The target was the CobQ/CobB/MinD/ParA nucleotide binding domain-containing protein from Campylobacterales.

Target sequence: MIISVINKKGGVGKTPISFSLAKDLGYYLQSNDNSVIESIYPDMAKISSNPEIIENCVYDFGGFVSSGVLPILKASAAILIPTSNDYNSILRTVETIEEIQPLNENLFIVVTKTEKESDFETVKSAINQHFDNLEFFELRLSKAFKNTIETGLSLTELYHETPLSKSAYKTVYRQYKTILDLFKGE

Starting minibinder sequence: MTSEQRQARYYRKIAGRKLRKFERYAASLERSGDRSPASLAKEERLEGSALRHQEQYLRARRAAR

Structure prediction before any mutation:
Amino acid sequence: MIISVINKKGGVGKTPISFSLAKDLGYYLQSNDNSVIESIYPDMAKISSNPEIIENCVYDFGGFVSSGVLPILKASAAILIPTSNDYNSILRTVETIEEIQPLNENLFIVVTKTEKESDFETVKSAINQHFDNLEFFELRLSKAFKNTIETGLSLTELYHETPLSKSAYKTVYRQYKTILDLFKGE
Amino acid sequence: MTSEQRQARYYRKIAGRKLRKFERYAASLERSGDRSPASLAKEERLEGSALRHQEQYLRARRAAR
Repeated sequence: MIISVINKKGGVGKTPISFSLAKDLGYYLQSNDNSVIESIYPDMAKISSNPEIIENCVYDFGGFVSSGVLPILKASAAILIPTSNDYNSILRTVETIEEIQPLNENLFIVVTKTEKESDFETVKSAINQHFDNLEFFELRLSKAFKNTIETGLSLTELYHETPLSKSAYKTVYRQYKTILDLFKGE
Repeated sequence: MTSEQRQARYYRKIAGRKLRKFERYAASLERSGDRSPASLAKEERLEGSALRHQEQYLRARRAAR
């Protein structure tokens, strides 16, 4: 399968999600954005201004400016759009959905960095003022996202690293697993 | 399991999610008695999405043979 992770807004958790999905699925990872993926996922990750359509690949896009982004979005089985609970993140997400939805209907909004119980529903309601056929996932605020990048371990690998890791990451891993299980064959 | 079989299973899950979304909305309109043009138009869009995703699944299933 081809899976794309995209948002114009930085700092929404895009790269930790794309890296974790790629590694947990055994997929290649391509990005048009400056990141550390080639160092933490050697031989399987590539940064390119001209990414290529290949089978079993996750794509990490910072926007639409690179050539080849739109054809890859169209060919994707799923497009994940991470967003956080701030006005600018929500605004950029609405713009991103407007640009992508005509190309591909398989959009999943991933509400990241949630803290309060109401944060997920607040973001979901704000986005649903503009659209009526979107699917939503939640990922809570967690040090796991920073730690995936610092260690080169996926969210799954971090969760299983120690008994303390299982306690610390229980909620965010359960949430991430609902996303991962969408793509895993059982 | 082949890449094609994995993709067919994925599209089956997506088609099921879109069908359930349509069915829940249709049931909510039946319960409320809401027959406003806006609500019926949304129901039609959700039904159309469910049918397109079913076609996407069936195409992927044929490719996985």

All structures and binding outcomes here were computed, and none was checked by experiment.

Trial 1 introduced R6A and Y10L into the binder's first helix, and the binder was predicted to bind more readily. Y10 had rested against target M1, A77, L182 and F183 and hydrogen bonded to the A77 backbone. Leucine lost that bond but kept the hydrophobic contacts, while binder K13 and I14 gained contact with target L182 and N106, respectively. Position 6 only grazed the target before and after. The smaller leucine may have let the helix settle better, though the two mutations were not separated. This became the working design.

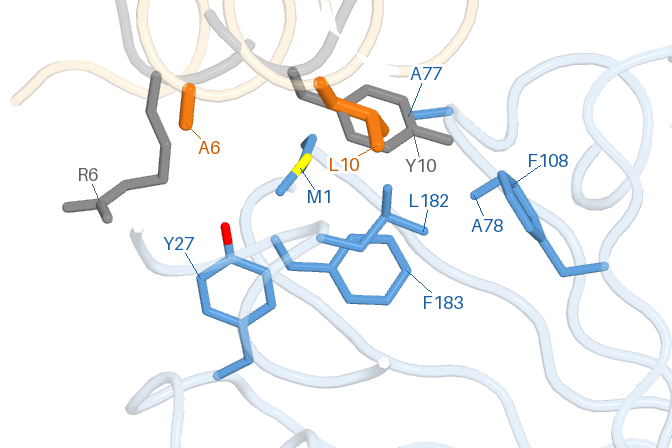
Y10L and R6A near target M1, A77, L182 and F183, with old side chains gray, new ones orange and target residues blue. The close-ups each come from a single predicted structure, whose polar contacts are dashed; the text counts only contacts that most of the models share.

In trial 2, the L10M and L46F variant was predicted to bind far less avidly than the working design. Methionine kept leucine's partners and reached target A78, while F46, on the second helix, added target D132 to its contact with N133. Binder K18 no longer lay against N133. The added contacts did not explain the decline, though flexible methionine or bulky phenylalanine may have fitted poorly. Neither was kept.

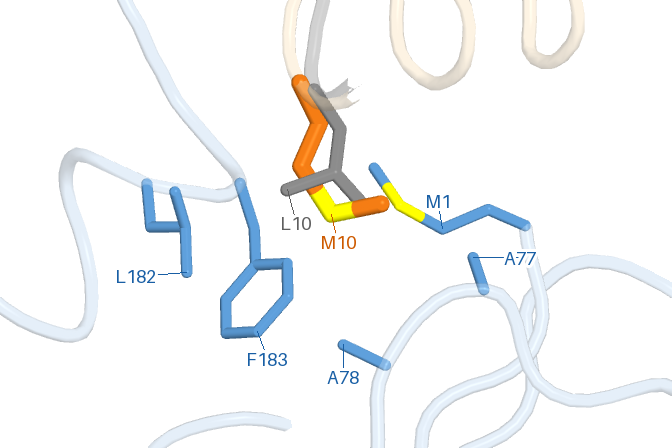
L10M beside target M1, A77, A78, L182 and F183.

Trial 3 paired I14A with L46T, which greatly worsened predicted binding. I14, on the first helix, had leaned on target N106 and F108, and alanine reached neither. T46 hydrogen bonded to target N133 where leucine had simply rested against it, and binder K13 lost its bond to the target D181 backbone. The new hydrogen bond probably could not repay the lost hydrophobic burial, and the pair was dropped.

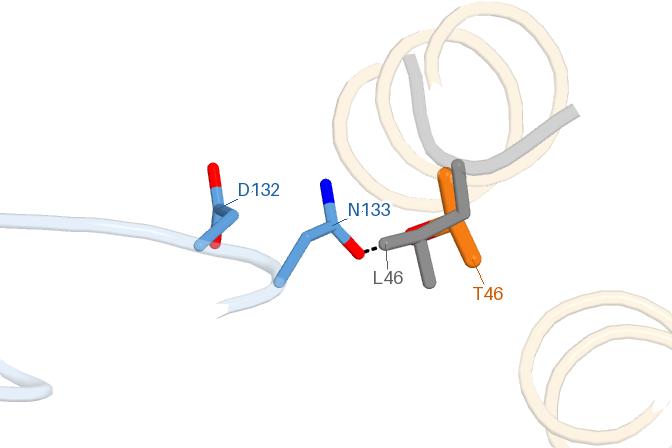
L46T beside target D132 and N133.

Under R9T and A27R, in trial 4, predicted affinity hardly moved. R9 had brushed the target's tail, F183 to E186, and threonine settled against G185. Binder position 27 had no lasting contact with either side chain. Both sites appeared tolerant, and the working design stayed as it was.

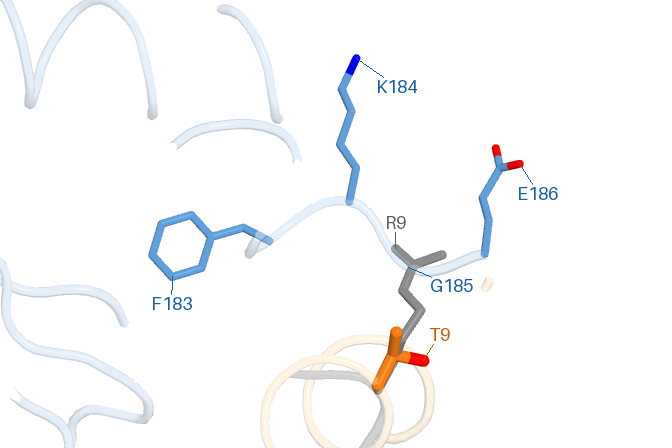
R9T beside target F183, K184, G185 and E186.

With Y11F and R61E in trial 5, the binder was predicted to bind more readily. Position 11 lay against target A77 with or without its hydroxyl, and position 61, late in the second helix, stayed clear of the target. The contacts therefore offered no explanation. A less polar ring might have suited the alanine, or the charge reversal might have helped indirectly. Both mutations joined the working design.

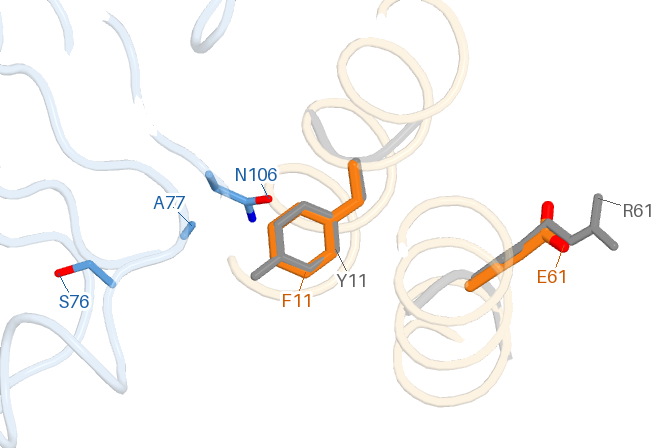
Y11F and R61E, shown with target S76, A77 and N106.

The L10W and L46M variant of trial 6 was expected to bind much less avidly than the working design. Tryptophan added target A78 and F108 to leucine's partners and hydrogen bonded to the A77 backbone, while M46 still touched target N133. However, binder S3 lost its bonds to target M1 and N56, and binder Q7 left A77. The large ring may have pried the start of the helix away. The variant was set aside.

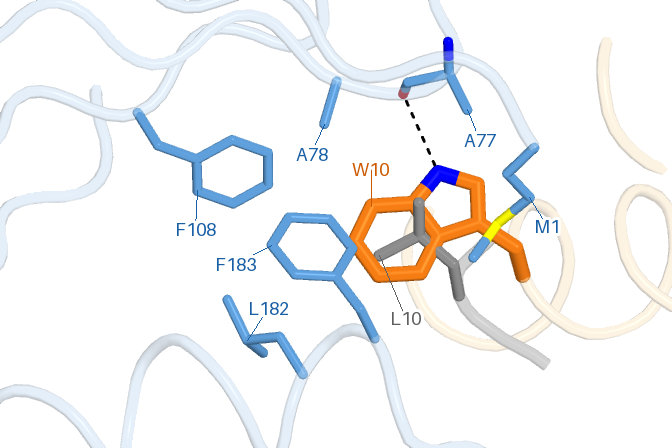
L10W among target M1, A77, A78, F108, L182 and F183.

Trial 7 brought Q7W and Q56K, which worsened predicted binding. Q7 had touched target A77, and tryptophan spread over M1, I2 and S76 as well, hydrogen bonding to E55. Binder S3 again lost its bonds to target M1 and N56. On the second helix, K56 only skimmed target N106, to which glutamine had hydrogen bonded. The lost polar contacts seemed to outweigh the wider footprint, and neither mutation was retained.

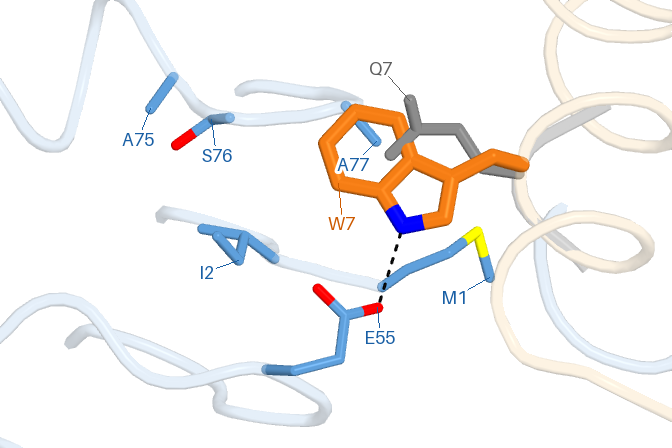
Q7W near target M1, I2, E55, S76 and A77.

Under L46I and H53Y, in trial 8, computed affinity fell sharply. Isoleucine, branched close to the backbone, made only glancing contact with target N133. H53 had lain against target E105 and hydrogen bonded to N106, whereas tyrosine merely touched N106. Binder S3 and L10 also lost contacts, suggesting that a poorer fit on the second helix had disturbed the first. The working design stood.

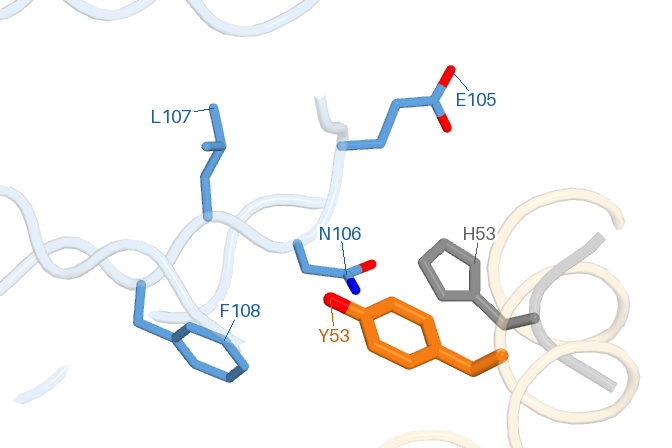
H53Y beside target E105, N106, L107 and F108.

Given A6E and L10N in trial 9, the binder was predicted to bind far less readily, and it could not be placed reliably on the target. A6 had only grazed target M1, but L10 had filled the patch formed by M1, A77, L182 and F183. Burying a polar amide there would probably have been costly, although the new glutamate could also have contributed. Both were discarded.

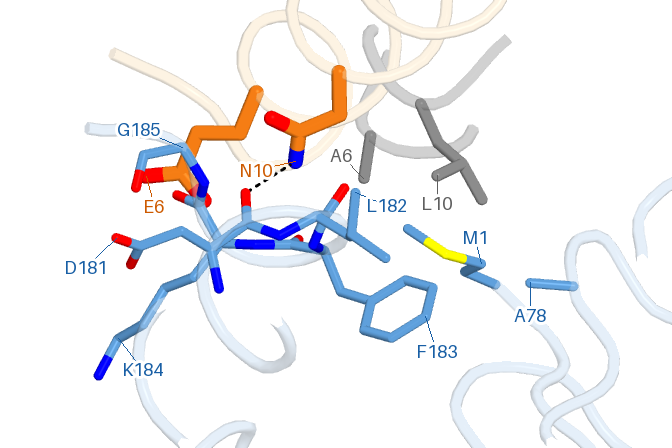
L10N and A6E near target M1, A78, L182, F183 and K184.

In trial 10, the L10P and Q56E variant was expected to bind far less avidly than the working design, and its position on the target was uncertain. Proline lacks the backbone NH that a helix needs, so it may have distorted the segment facing the hydrophobic patch. Glutamate, unlike Q56, could not donate a side-chain hydrogen bond to target N106, and it brought negative charge near target E105. The pair went no further.

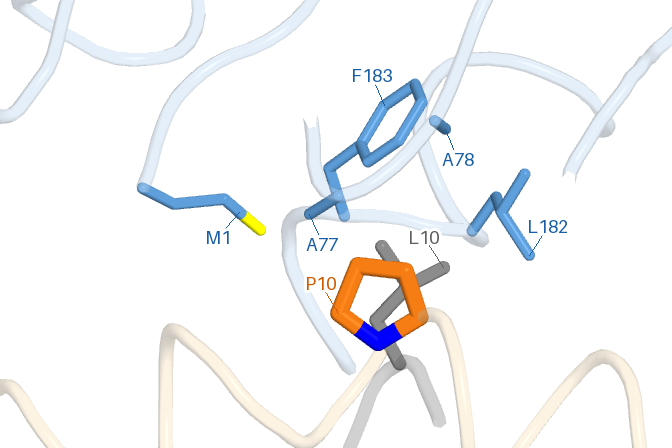
L10P beside target M1, A77, A78, L182 and F183.

Trial 11 combined R9N and S49N, which left predicted binding about the same. In the current working design, R9 hydrogen bonded to the backbone of target F183, K184 and G185. Asparagine kept only the G185 bond, but binder K13 picked up K184, perhaps compensating. On the second helix, N49 rested against target N133 in place of serine's hydrogen bond. With no clear gain, neither was adopted.

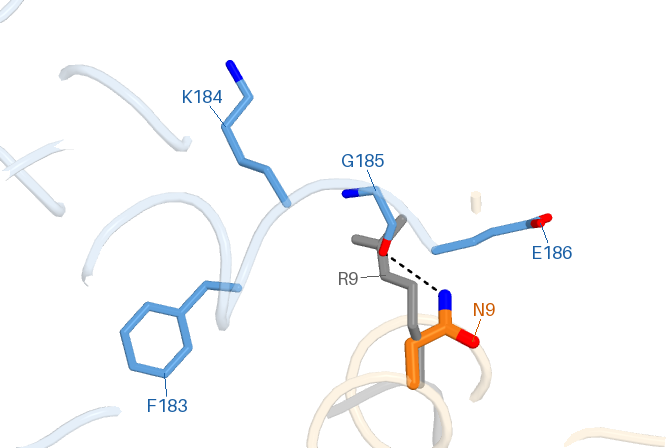
R9N beside target F183, K184, G185 and E186.

Under K13L and R17Y, in trial 12, predicted affinity dropped steeply. K13 had hydrogen bonded to the backbone of target D181, L182 and G185, at the end of a helix, where free carbonyls favor a positive group. Leucine only brushed L182. Y17 touched target F108 and E135 but lost arginine's salt bridge to E135. Both positions probably served better with a positive charge, and the originals stayed.

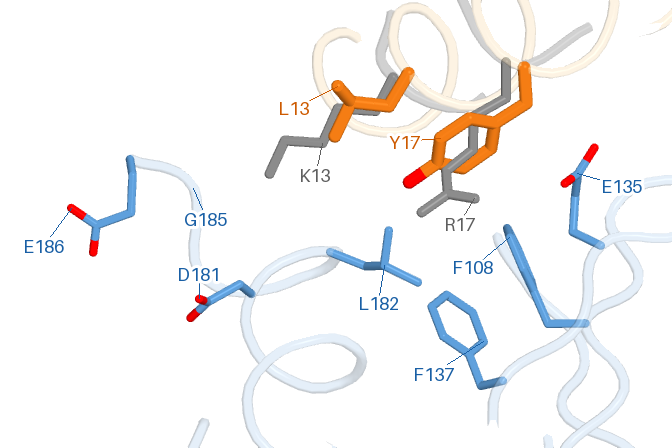
R17Y and K13L near target F108, E135, D181, L182 and G185.

Carrying K21Y and L46T in trial 13, the binder was predicted to bind much less readily, with no dependable placement on the target. K21, on the first helix, had touched target N133, hydrogen bonded to the L134 backbone and formed a salt bridge with E135. Tyrosine could not supply that charge, and threonine offered N133 less nonpolar surface than L46. Either loss could have mattered, and both mutations were rejected.

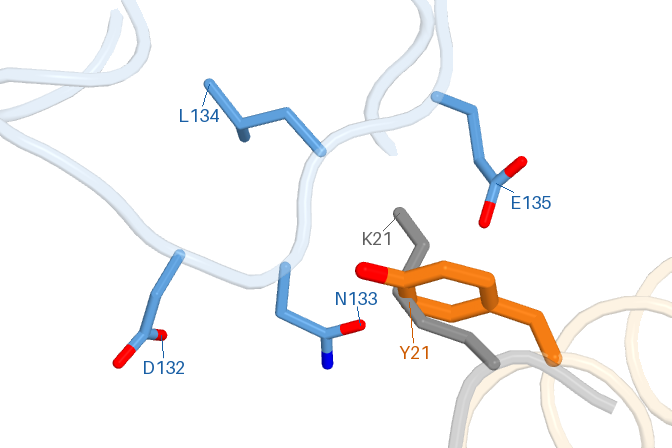
K21Y laid onto the earlier design's pose, with target D132, N133, L134 and E135.

The L10D and I14V variant of trial 14 was expected to bind far less avidly than the working design, and no trustworthy arrangement of the complex emerged. Aspartate would have put a charge into the hydrophobic patch, probably at a heavy cost in lost water contacts. Valine shortened the side chain that had reached target N106 and F108. Neither was carried forward.

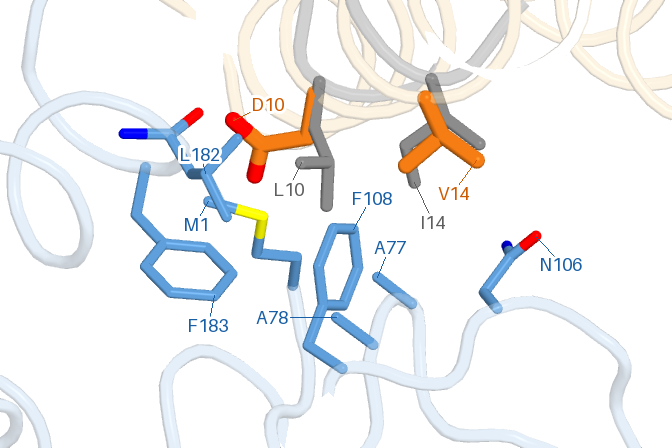
L10D and I14V laid onto the earlier design's pose, with target M1, A77, N106, F108, L182 and F183.

Trial 15 tested K18I and R45A, which greatly worsened predicted binding. K18 had hydrogen bonded to the backbone of target N133 and formed a salt bridge with E135, while R45 had paired with target D132. Neither replacement kept steady contact. Each helix thus lost a charged link to the same acidic stretch, the likely cause of the decline. The working design was unchanged.

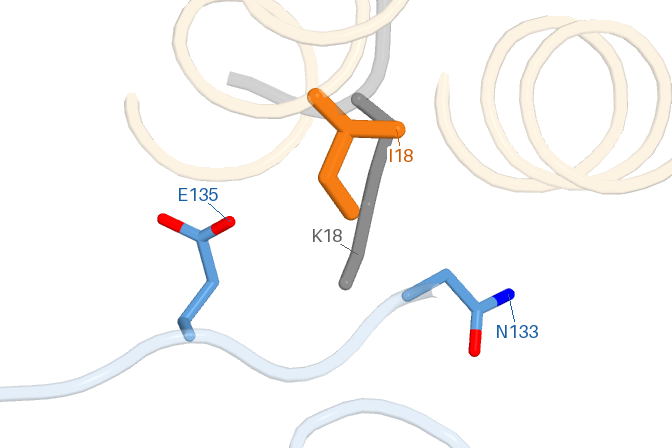
K18I beside target N133 and E135.

Under Q7M and Q56L, in trial 16, modelled affinity fell a long way. Position 7 shifted from target A77 to M1, and binder S3 lost its bond to target N56. Leucine at 56 could not hydrogen bond to target N106 and lost contact altogether. These sites seemed to prefer polar amides to nonpolar chains of similar size, and both glutamines remained.

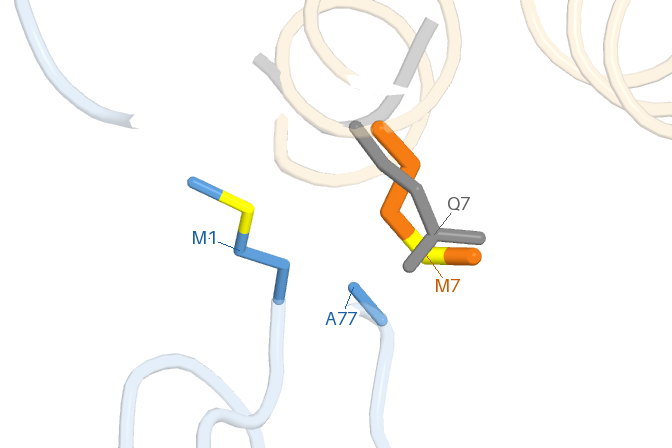
Q7M beside target M1 and A77.

With the starting tyrosines restored by L10Y and F11Y in trial 17, the binder was predicted to bind less readily. Y10 regained its bond to the target A77 backbone, and Y11 still touched A77. However, binder Q7 left A77, K13 lost its bond to the target L182 backbone, and I14 left target N106. Because A6 and E61 were still present, the comparison showed that L10 and F11 helped as a pair, perhaps by seating the helix better. They were kept.

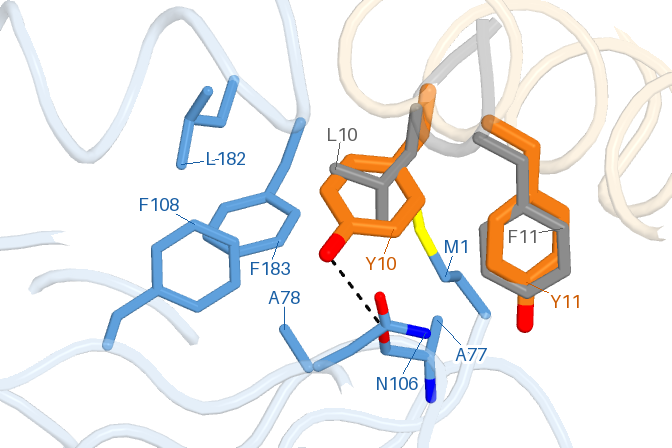
L10Y and F11Y near target M1, A77, N106, F108, L182 and F183.

In trial 18, the S49Q and Q56N variant was expected to bind less avidly than the working design. Q49 preserved serine's hydrogen bond to target N133 and also lay against it. Asparagine at binder position 56, a methylene shorter than glutamine, no longer reached target N106. That lost bond was the more plausible cause, and the variant was not kept.

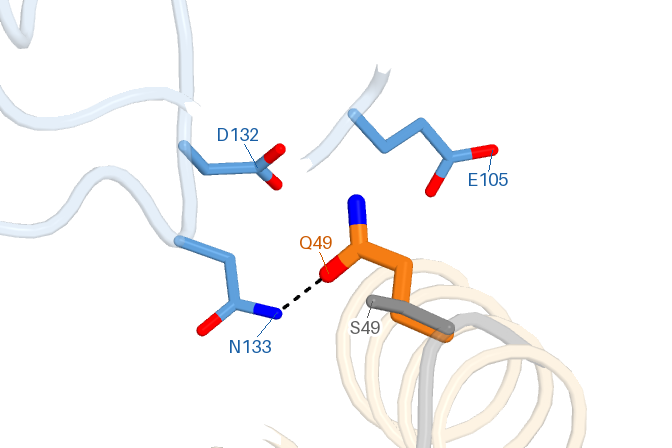
S49Q near target E105, D132 and N133.

The best design overall came from trial 5 and carried R6A, Y10L, Y11F and R61E. It was predicted to bind far better than the starting design, with a confidently modelled interface.

Final sequence: MTSEQAQARLFRKIAGRKLRKFERYAASLERSGDRSPASLAKEERLEGSALRHQEQYLRAERAAR

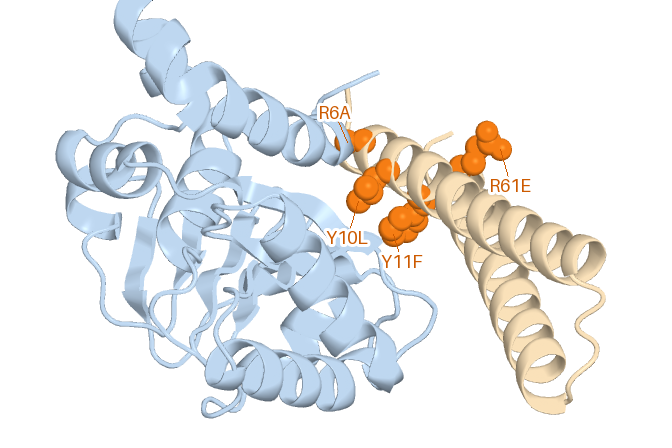
The final complex, with the target pale blue, the binder pale orange and side chains that differ from the start as orange spheres.

The predictions favored a compact hydrophobic center on the binder's first helix: leucine at 10 against target M1, A77, L182 and F183, phenylalanine at 11 against A77, and isoleucine at 14 against N106 and F108. Around it, they favored positive side chains, with K13 at the target's C-terminal backbone, R17, K18 and K21 at target E135, and R45 at target D132. Binder R52, never varied, paired with target E105.

Elsewhere, the favored designs kept binder S3 bonded to target M1, E55 and N56, Q7 beside A77, L46 against N133, and H53 and Q56 bonded to N106. Binder positions 9, 27 and 49 appeared more forgiving. Since mutations came in pairs, each single-site preference remained an inference. The predictions argued against larger, polar or helix-breaking residues at 10, shrinking 14, replacing L46 or Q56, and trading salt bridges or hydrogen bonds for extra bulk.